Mutational analysis of a minibinder against RNA polymerase subunit sigma-70

The target is sigma-70 from Pseudomonadota, possibly a single domain of it: MPGKPDELFRSDLVALVPKLRRFAQSLTGNRQDGDDLVQAACEKALRNAAQFVPGTRMDSWMYRIIQTLWIDDRRRNRTRGTAIDPEDAYLSDEGRAANLPEDRMMLAQTRRAMADLPENQREVLALVAIEGLSYKDAAETLAIPVGTVMSRLSRAREALLPKLGLSQGRRQ

The starting binder has 66 residues: MKKEEKKEAIEILEEISDPLSVLIWLLDDMAKKTKDGEEKKKTKKRLKSAKKLKKSVEKAIKKLEE

Backbone model:
């Protein structure tokens, strides 16, 4: 029986694309590079469909492919050394969801704070907070212990809270 | 709305969605850990508002993509 890309595999992969785009964009910091990364990951997945183990999570497998391609791309392009941050352009206030100036400033601060996180913290944050994976699934995706996922998230939280003015009480 | 304007609007909304998800994640953790009942109630109210905003953003993106 073939393990090659069949109709179900292709259909499942296509259904994942929106989630893959969000993850990739959170890594690359811009939409175009994120979309290019997803395209490369999907091409690799189709070429290597036999390596996908049926009954396991396809989203975890694809996140791993995206991460690997991203790391390889950064190695080839690290000649300048500067992390590519999306320029923090204040967004237009069209759309109903983002019309309040205070909300837009808080979201811009959050985006900046996320970009300042060490890469290993940003990866875990993207999988858990943005993509909604459990700690166990995030650990599987990144091939690290669950305890490492938890400690990286704890450190990410400690870095983000003060930058957003969400301090915890020091005493009672 | 022109095709270019629609694409720009989607870009803006997507750039809001990720930091909003992180904010929700932070507020959820704070609500669980806060001991002071008044402070916990304020955090939960803020969490509810943030979740409502995220749903509105996701709905707006979906509508624009059609």
């Amino acid at each position: 029986m073939p393990g090659k890309p069949d109709e179900l595999f292709r259909s499942d992969l296509v259904a994942l694309v929106p989630k893959l785009r969000r993850f990739a964009q959170s890594l690359t910091g811009n939409r175009q590079d994120g979309d290019d990364l997803v395209q490369a990951a999907c091409e690799k997945a189709l070429r290597n469909a036999a390596q996908f183990v049926p009954g396991t999570r396809m989203d975890s497998w694809m996140y791993r492919i995206i991460q690997t391609l991203w790391i390889d791309d950064r190695r080839r392009n690290r000649t300048r050394g500067t992390a590519i941050d999306p320029e923090d352009a204040y967004l237009s206030d069209e759309g109903r969801a983002a019309n309040l100036p205070e909300d837009r400033m808080m979201l811009a601060q959050t985006r900046r704070a996320m970009a300042d996180l060490p890469e290993n913290q940003r990866e875990v944050l993207a999988l858990v907070a943005i993509e909604g994976l459990s700690y166990k699934d995030a650990a599987e995706t990144l091939a690290i212990p669950v305890g490492t996922v938890m400690s990286r998230l704890s450190r990410a939280r400690e870095a983000l809270l003060p930058k957003l003015g969400l301090s915890q009480g020091r005493r009672q | 709305m022109k095709k270019e304007e629609k694409k720009e609007a989607i870009e803006i909304l997507e750039e809001i969605s990720d930091p909003l998800s992180v904010l929700i994640w932070l507020l959820d953790d704070m609500a669980k850990k806060t001991k002071d009942g008044e402070e916990k109630k304020k955090t939960k109210k803020r969490l509810k508002s943030a979740k409502k905003l995220k749903k509105s953003v996701e709905k707006a993106i979906k509508k624009l993509e059609e």

The site is largely helical, with nonpolar target residues such as M106, L107, I130, L160 and L161 lying among arginines that include R31, R111 and R157. The starting binder meets it with its first helix, where all mutations lie unless stated otherwise. Each step mutates the template, meaning the best design so far. All structures and binding effects described here are computed predictions, not measurements.

1. E11Q, V22H and L23M alter a salt bridge to target R31, a valine set against target T110, M114, L125 and I130, and a leucine on target M106. Computed against the template, the outcome is strongly negative for binding. No reliable pose emerges, so the new contacts are unknown. Histidine may be too large and polar for the valine's surroundings, although its effect is not isolated.

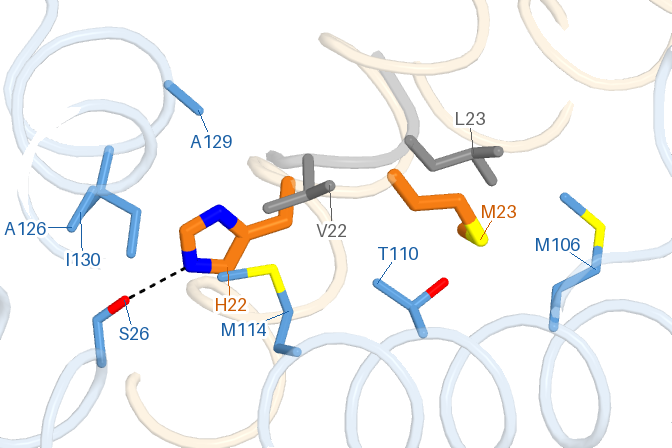
V22H and L23M near target M106, T110, M114 and I130, with old side chains gray, new ones orange and target residues blue. These views use one predicted model apiece and draw its polar contacts as dashes; the text goes by what most predictions agree on, which may be fewer bonds.

2. P19G removes a proline lying against target L107, T110 and R111, while S56A changes a second-helix residue without lasting target contact. The pair seems inconsequential for predicted binding, and the template stands. Glycine only grazes the site, the pose shifts, and binder E15 gains a salt bridge to target R111, perhaps offsetting the lost packing.

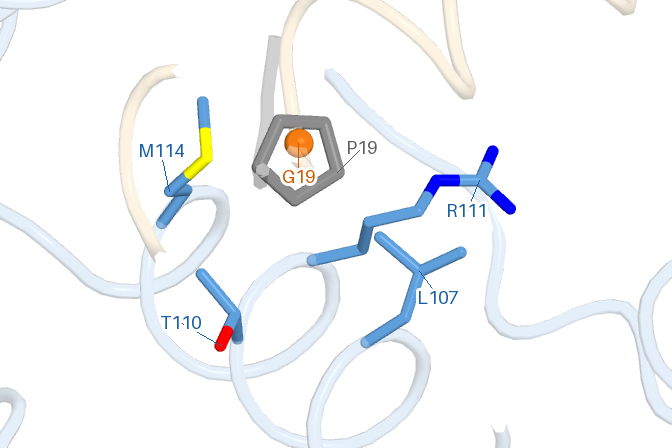
P19G beside target L107, T110, R111 and M114.

3. I12M and I16L replace isoleucines that brush target L91 and S92, and target L107, respectively. With both in place, binding is expected to stay level, and neither is kept. Binder M12 skims target D88 and binder L16 rests on target Y90, but the salt bridge to target R31 disappears. Gain and loss may cancel.

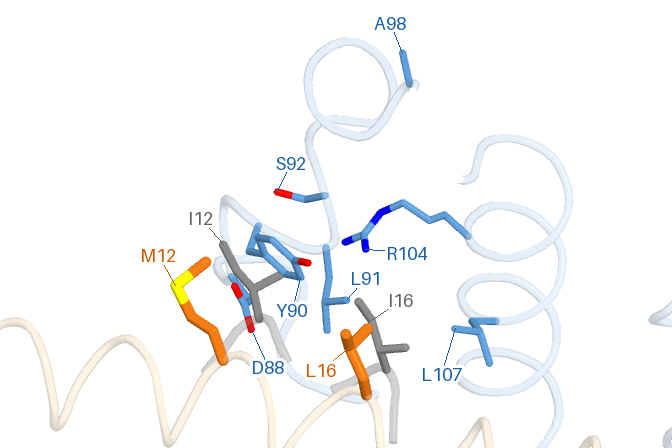
I12M and I16L among target D88, Y90, L91, S92 and L107.

4. D18T and L27Y change an aspartate resting on target I130 and a leucine just reaching target L166. In the predictions this mutant looks like an improvement, and it becomes the template. Threonine keeps the I130 contact, and tyrosine settles against L166. An uncharged residue and a larger ring plausibly suit these nonpolar partners, though neither can be credited alone.

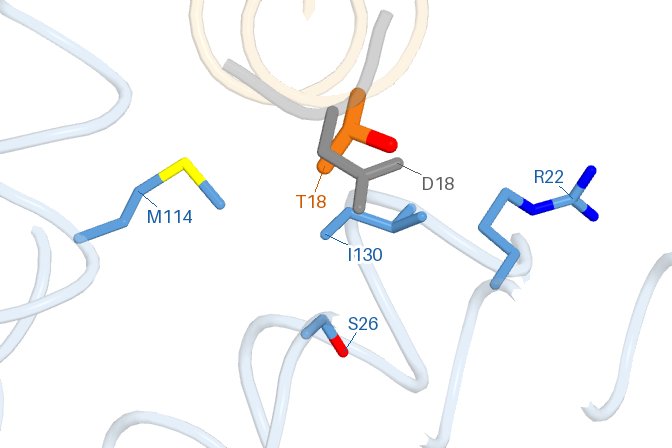
D18T with target R22, S26, M114 and I130.

5. P19Y replaces the proline, now against target L107 and T110, and L53M alters a second-helix leucine with no stable partner. The pair is predicted to preserve affinity and is not adopted. Tyrosine meets target R111 and methionine target D103. The shifted pose, however, gives up a hydrogen bond to R111 and contacts with target M114 and I130, which may balance the gains.

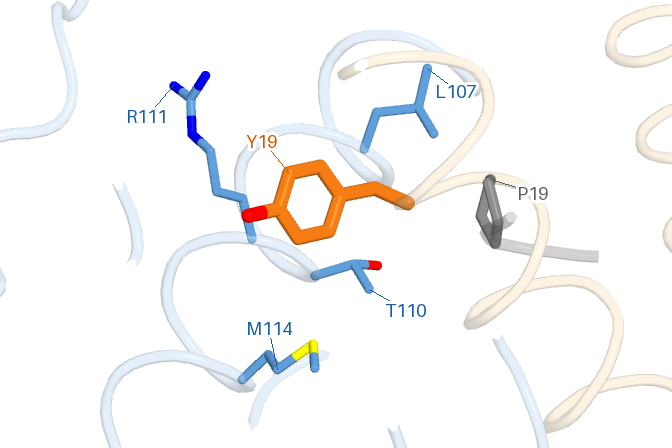
P19Y near target L107, T110, R111 and M114.

6. L20V shortens a side chain on target L107, and E39D one in the second helix that lacks a steady contact. The computed effect on binding is flat, leaving the template unchanged. Valine still reaches L107, which suggests that a smaller nonpolar residue suffices, although binder E15 loses its backbone hydrogen bond to target R111.

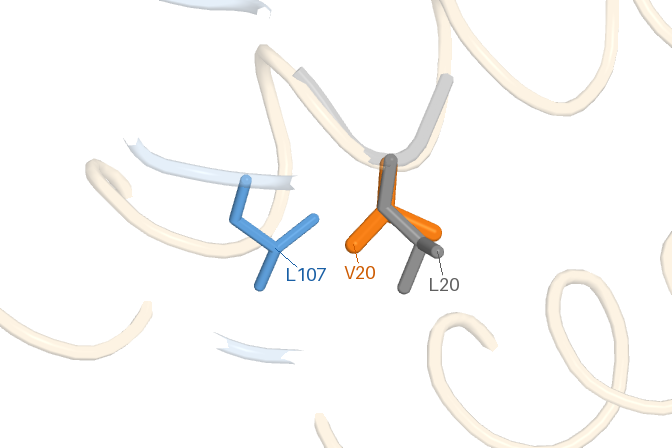
L20V beside target L107.

7. S21R, L26Q and D29N change a serine on target I130, a leucine against target R157, L160 and L161, and a salt bridge to R157. Together they appear highly unfavorable to modelled binding. The arginine and glutamine form hydrogen bonds to the target backbone, but the former approaches the positive target R22 and the latter leaves both leucines. Asparagine cannot keep the salt bridge. Any of these costs could contribute.

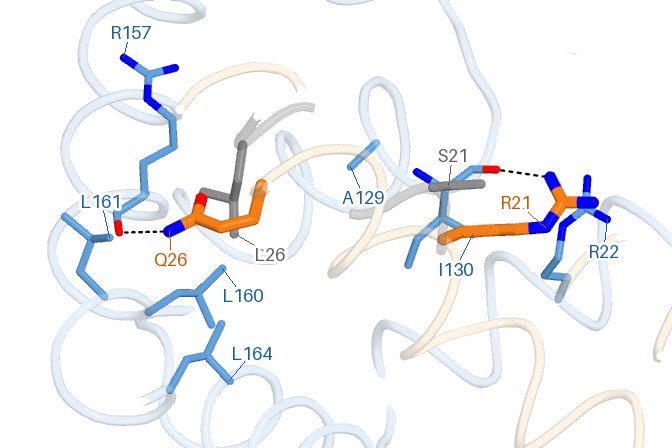
L26Q and S21R among target R22, I130, R157, L160 and L161.

8. L23T replaces a leucine now contacting target M106, L107 and T110, and D29S the aspartate paired with target R157. Binding is expected to decrease relative to the template. Threonine only brushes M106 and T110, while serine touches R157 without a complementary charge. Both thinner packing and the missing salt bridge are plausible causes.

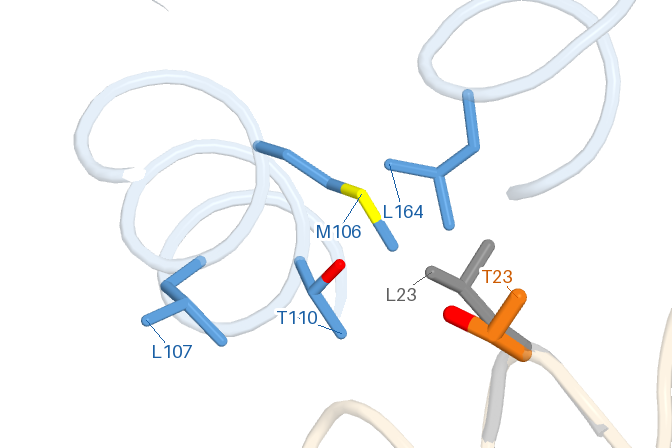
L23T with target M106, L107, T110 and L164.

9. I12S, P19Y and K33R alter an isoleucine now without a steady partner, the proline on target L107 and T110, and a lysine near the like-charged target R157. The mutant looks like an advance in predicted binding and becomes the template. Serine grazes target R31, tyrosine covers target T110 and R111, and arginine lies against R157 despite its charge. Binder I16 also settles on L107. The added packing may outweigh contacts lost elsewhere, but P19Y brings no net gain in step 5 and cannot take sole credit.

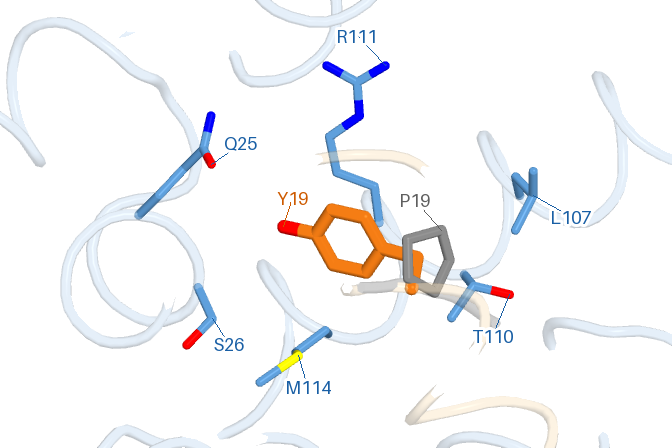
P19Y amid target L107, T110, R111 and M114.

10. E11Q neutralizes a glutamate bridging target R21 and R31, while A60E changes a second-helix residue outside the interface. The pair is predicted to maintain affinity and is not retained. Glutamine forms a hydrogen bond to R31 and the new glutamate finds no partner, suggesting that these salt bridges are dispensable.

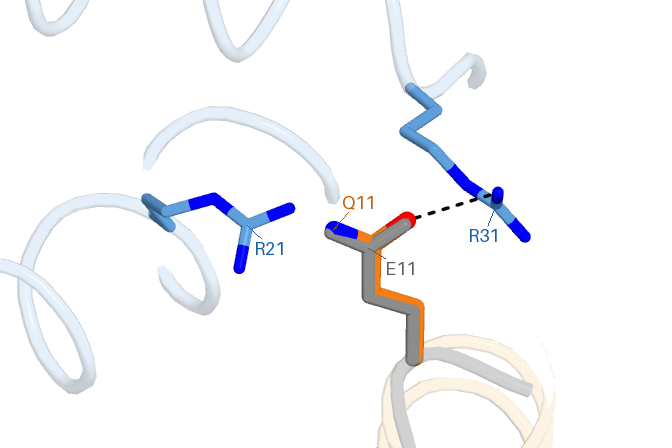
E11Q beside target R21 and R31.

11. E8M and S21P replace residues that lightly touch target R31, and target A129 and I130, respectively; L26I alters the leucine on target R157, L160 and L161. The computed outcome is negative for binding. Methionine reaches target Y90 and proline meets I130, but isoleucine loses L161, and binder E11 and T18 lose contacts too. Altered branching or helix strain from proline may be responsible.

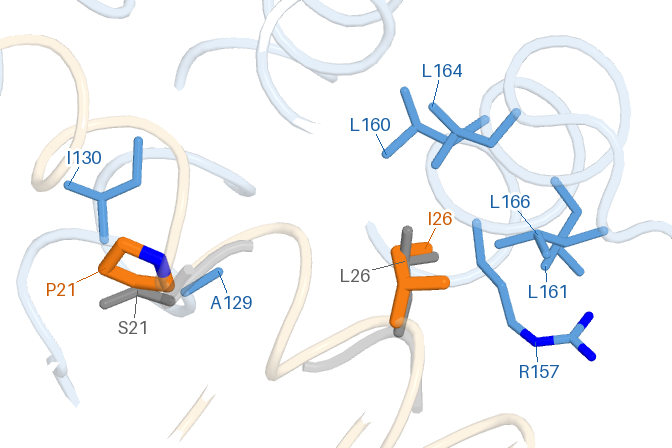
L26I and S21P near target A129, I130, R157, L160 and L161.

12. E11Q again replaces the glutamate paired with target R21 and R31, and I16T the isoleucine on target L107. In the template, they seem immaterial to predicted binding and are not kept. Glutamine hydrogen-bonds to R31, threonine only skims L107, and binder L23 gains contact with target T110, possibly in compensation.

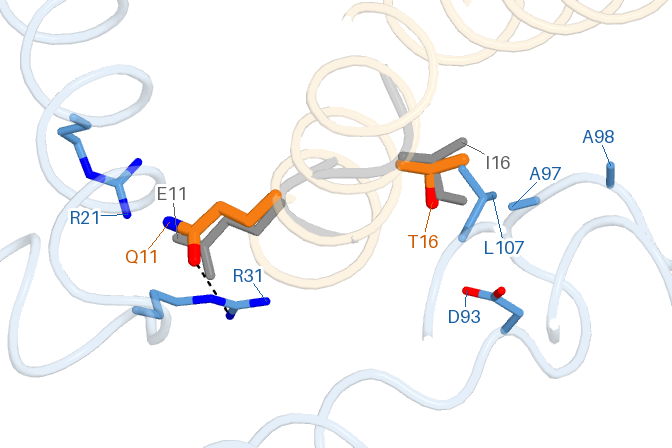
E11Q and I16T with target R21, R31 and L107.

13. E11D, L20M and Y27F conservatively change the partners of target R21 and R31, target L107 and target L166, respectively. Binding is expected to remain level, so the template stands. All these partners stay in contact, although aspartate forms a salt bridge only to R21, which the like-charged binder K7 now approaches. The hydroxyl of binder Y27 appears unnecessary.

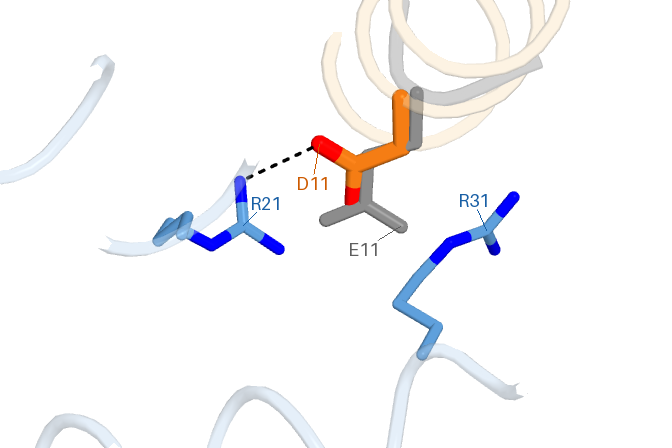
E11D beside target R21 and R31.

14. L20M, L23T and R33N replace residues lying on target L107, M106 and R157, respectively. This mutant looks like a setback for modelled binding. Methionine and threonine make only glancing contacts, and asparagine has no lasting one. Since L20M is tolerated in step 13, the losses at binder positions 23 and 33 are the likelier causes.

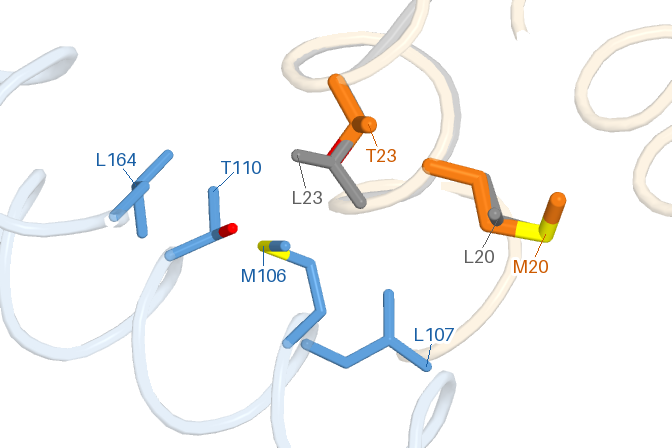
L23T and L20M near target M106, L107, T110 and L164.

15. K45R and K63R exchange second-helix lysines that have no persistent target contact. They are predicted to leave affinity about the same and are not carried forward. Neither arginine engages the target, as seems reasonable for charge-preserving changes away from the site.

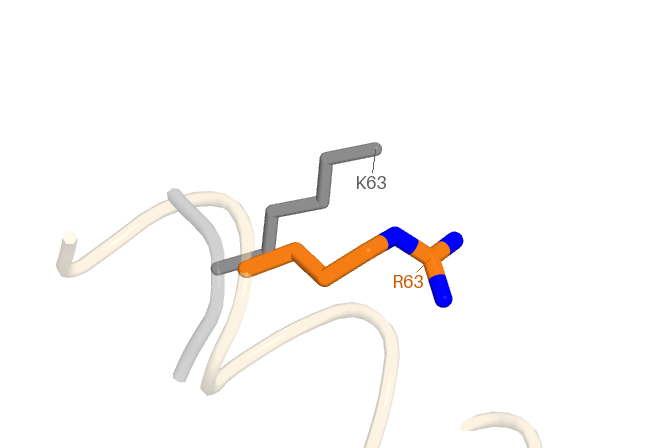
K63R, with no target residue close enough to be drawn.

16. E11Y, S21V and L26Q change the glutamate bridging target R21 and R31, a serine grazing target A129 and I130, and the leucine on target R157, L160 and L161. The computed effect on binding is severely negative. In a shifted pose, tyrosine and valine keep their predecessors' neighbors, while glutamine bonds to the backbone of R157 and trades L160 and L161 for target L164. As in step 7, a polar amide probably suits this leucine patch poorly.

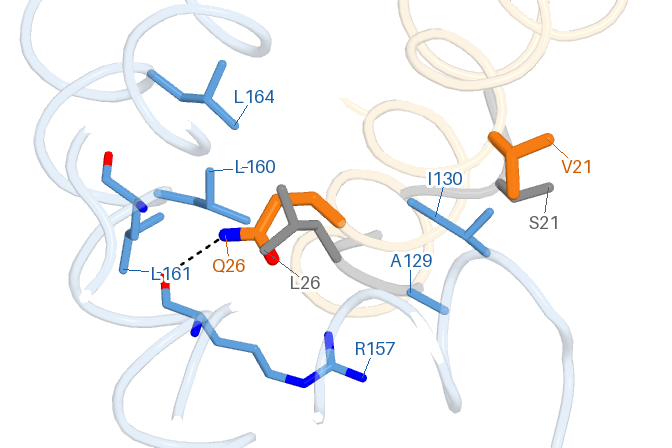
L26Q and S21V among target A129, I130, R157, L160, L161 and L164.

17. Y19F, L23A and L53K alter the tyrosine on target T110 and R111, the leucine on target M106, and a second-helix leucine just touching target D103. The combination seems unfavorable to predicted binding. The pose shifts, phenylalanine adds target L107 and M114, and lysine forms a salt bridge to D103, yet alanine scarcely reaches M106. Lost bulk at binder position 23 may outweigh the additions.

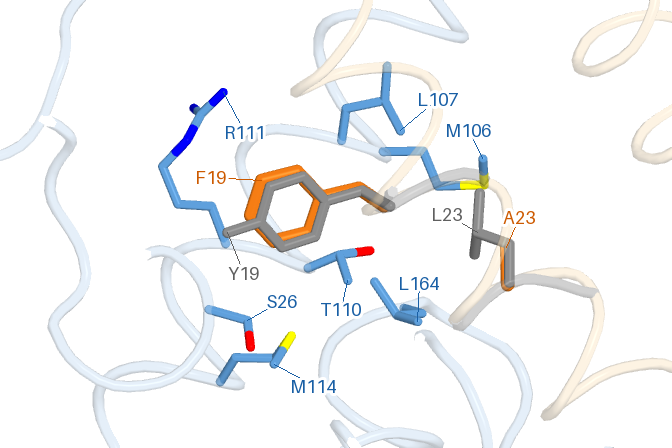
Y19F and L23A with target M106, L107, T110, R111 and M114.

18. T18D reverts the threonine lying on target R22 and I130, and Y19H replaces the tyrosine on target T110 and R111. Binding is expected to fall relative to the template. Aspartate keeps I130 and forms a salt bridge to R22, while histidine retains the tyrosine's partners, so the contacts do not explain the result. Shielding more polar groups from water may carry a cost.

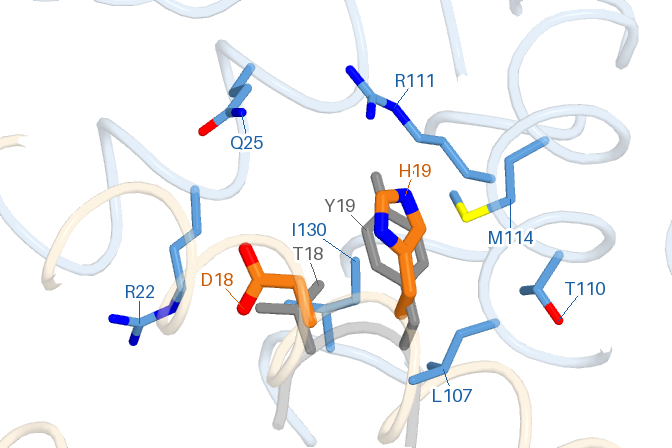
Y19H and T18D near target R22, T110, R111 and I130.

19. E8R, V22S and D29E change a glutamate brushing target R31, the valine on target T110 and I130, and the aspartate paired with target R157. In predicted binding, the mutant looks like a major setback. Arginine finds no partner, serine touches the site only loosely, and glutamate fails to keep the salt bridge. The pose shifts, and binder I16 and Y19 lose contacts. A polar residue at position 22, a longer acid at 29, or both may be responsible.

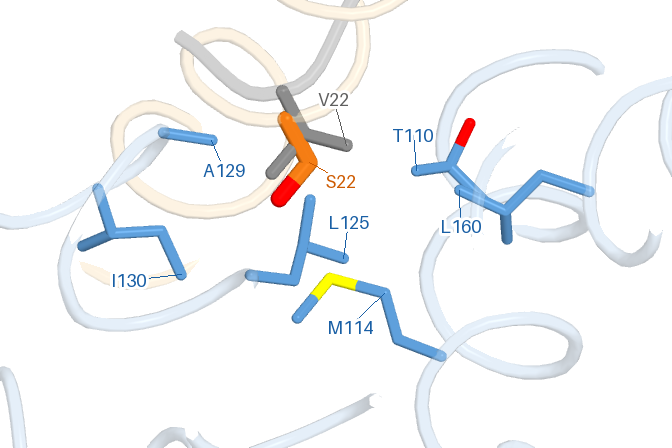
V22S amid target T110, M114, A129 and I130.

The best design overall is the template from step 9, which carries I12S, D18T, P19Y, L27Y and K33R and is predicted to bind far better than the starting binder. Its sequence is: MKKEEKKEAIESLEEISTYLSVLIWLYDDMAKRTKDGEEKKKTKKRLKSAKKLKKSVEKAIKKLEE

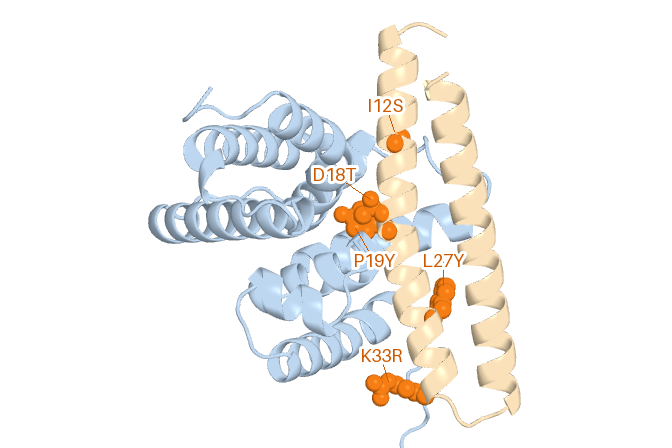
The final complex, with the target pale blue, the binder pale orange and the side chains that differ from the start as orange spheres.

The predictions favor a binder whose first helix presents a well-filled nonpolar face, with V22 against target T110 and I130, L23 against target M106, and L26 against target L160 and L161. Beside these, they favor the short acid D29 paired with target R157. Every variant altering one of these four positions fares worse, though always in company with other mutations. Binder W25, against target L125, A129, L153 and R157, and binder M30, against target L161 and L166, complete the face but are never varied.

Around this core, the favored binder combination has an uncharged threonine at 18, tyrosine at 19, an aromatic ring at 27 and arginine at 33. Binder positions 11, 16 and 20 tolerate substitution, and the second-helix changes show no evident benefit. The predictions argue against small or polar residues in the core, loss of the salt bridge to target R157, and possibly proline at binder position 21. New hydrogen bonds or salt bridges do not rescue predicted binding in the variants that give up core packing.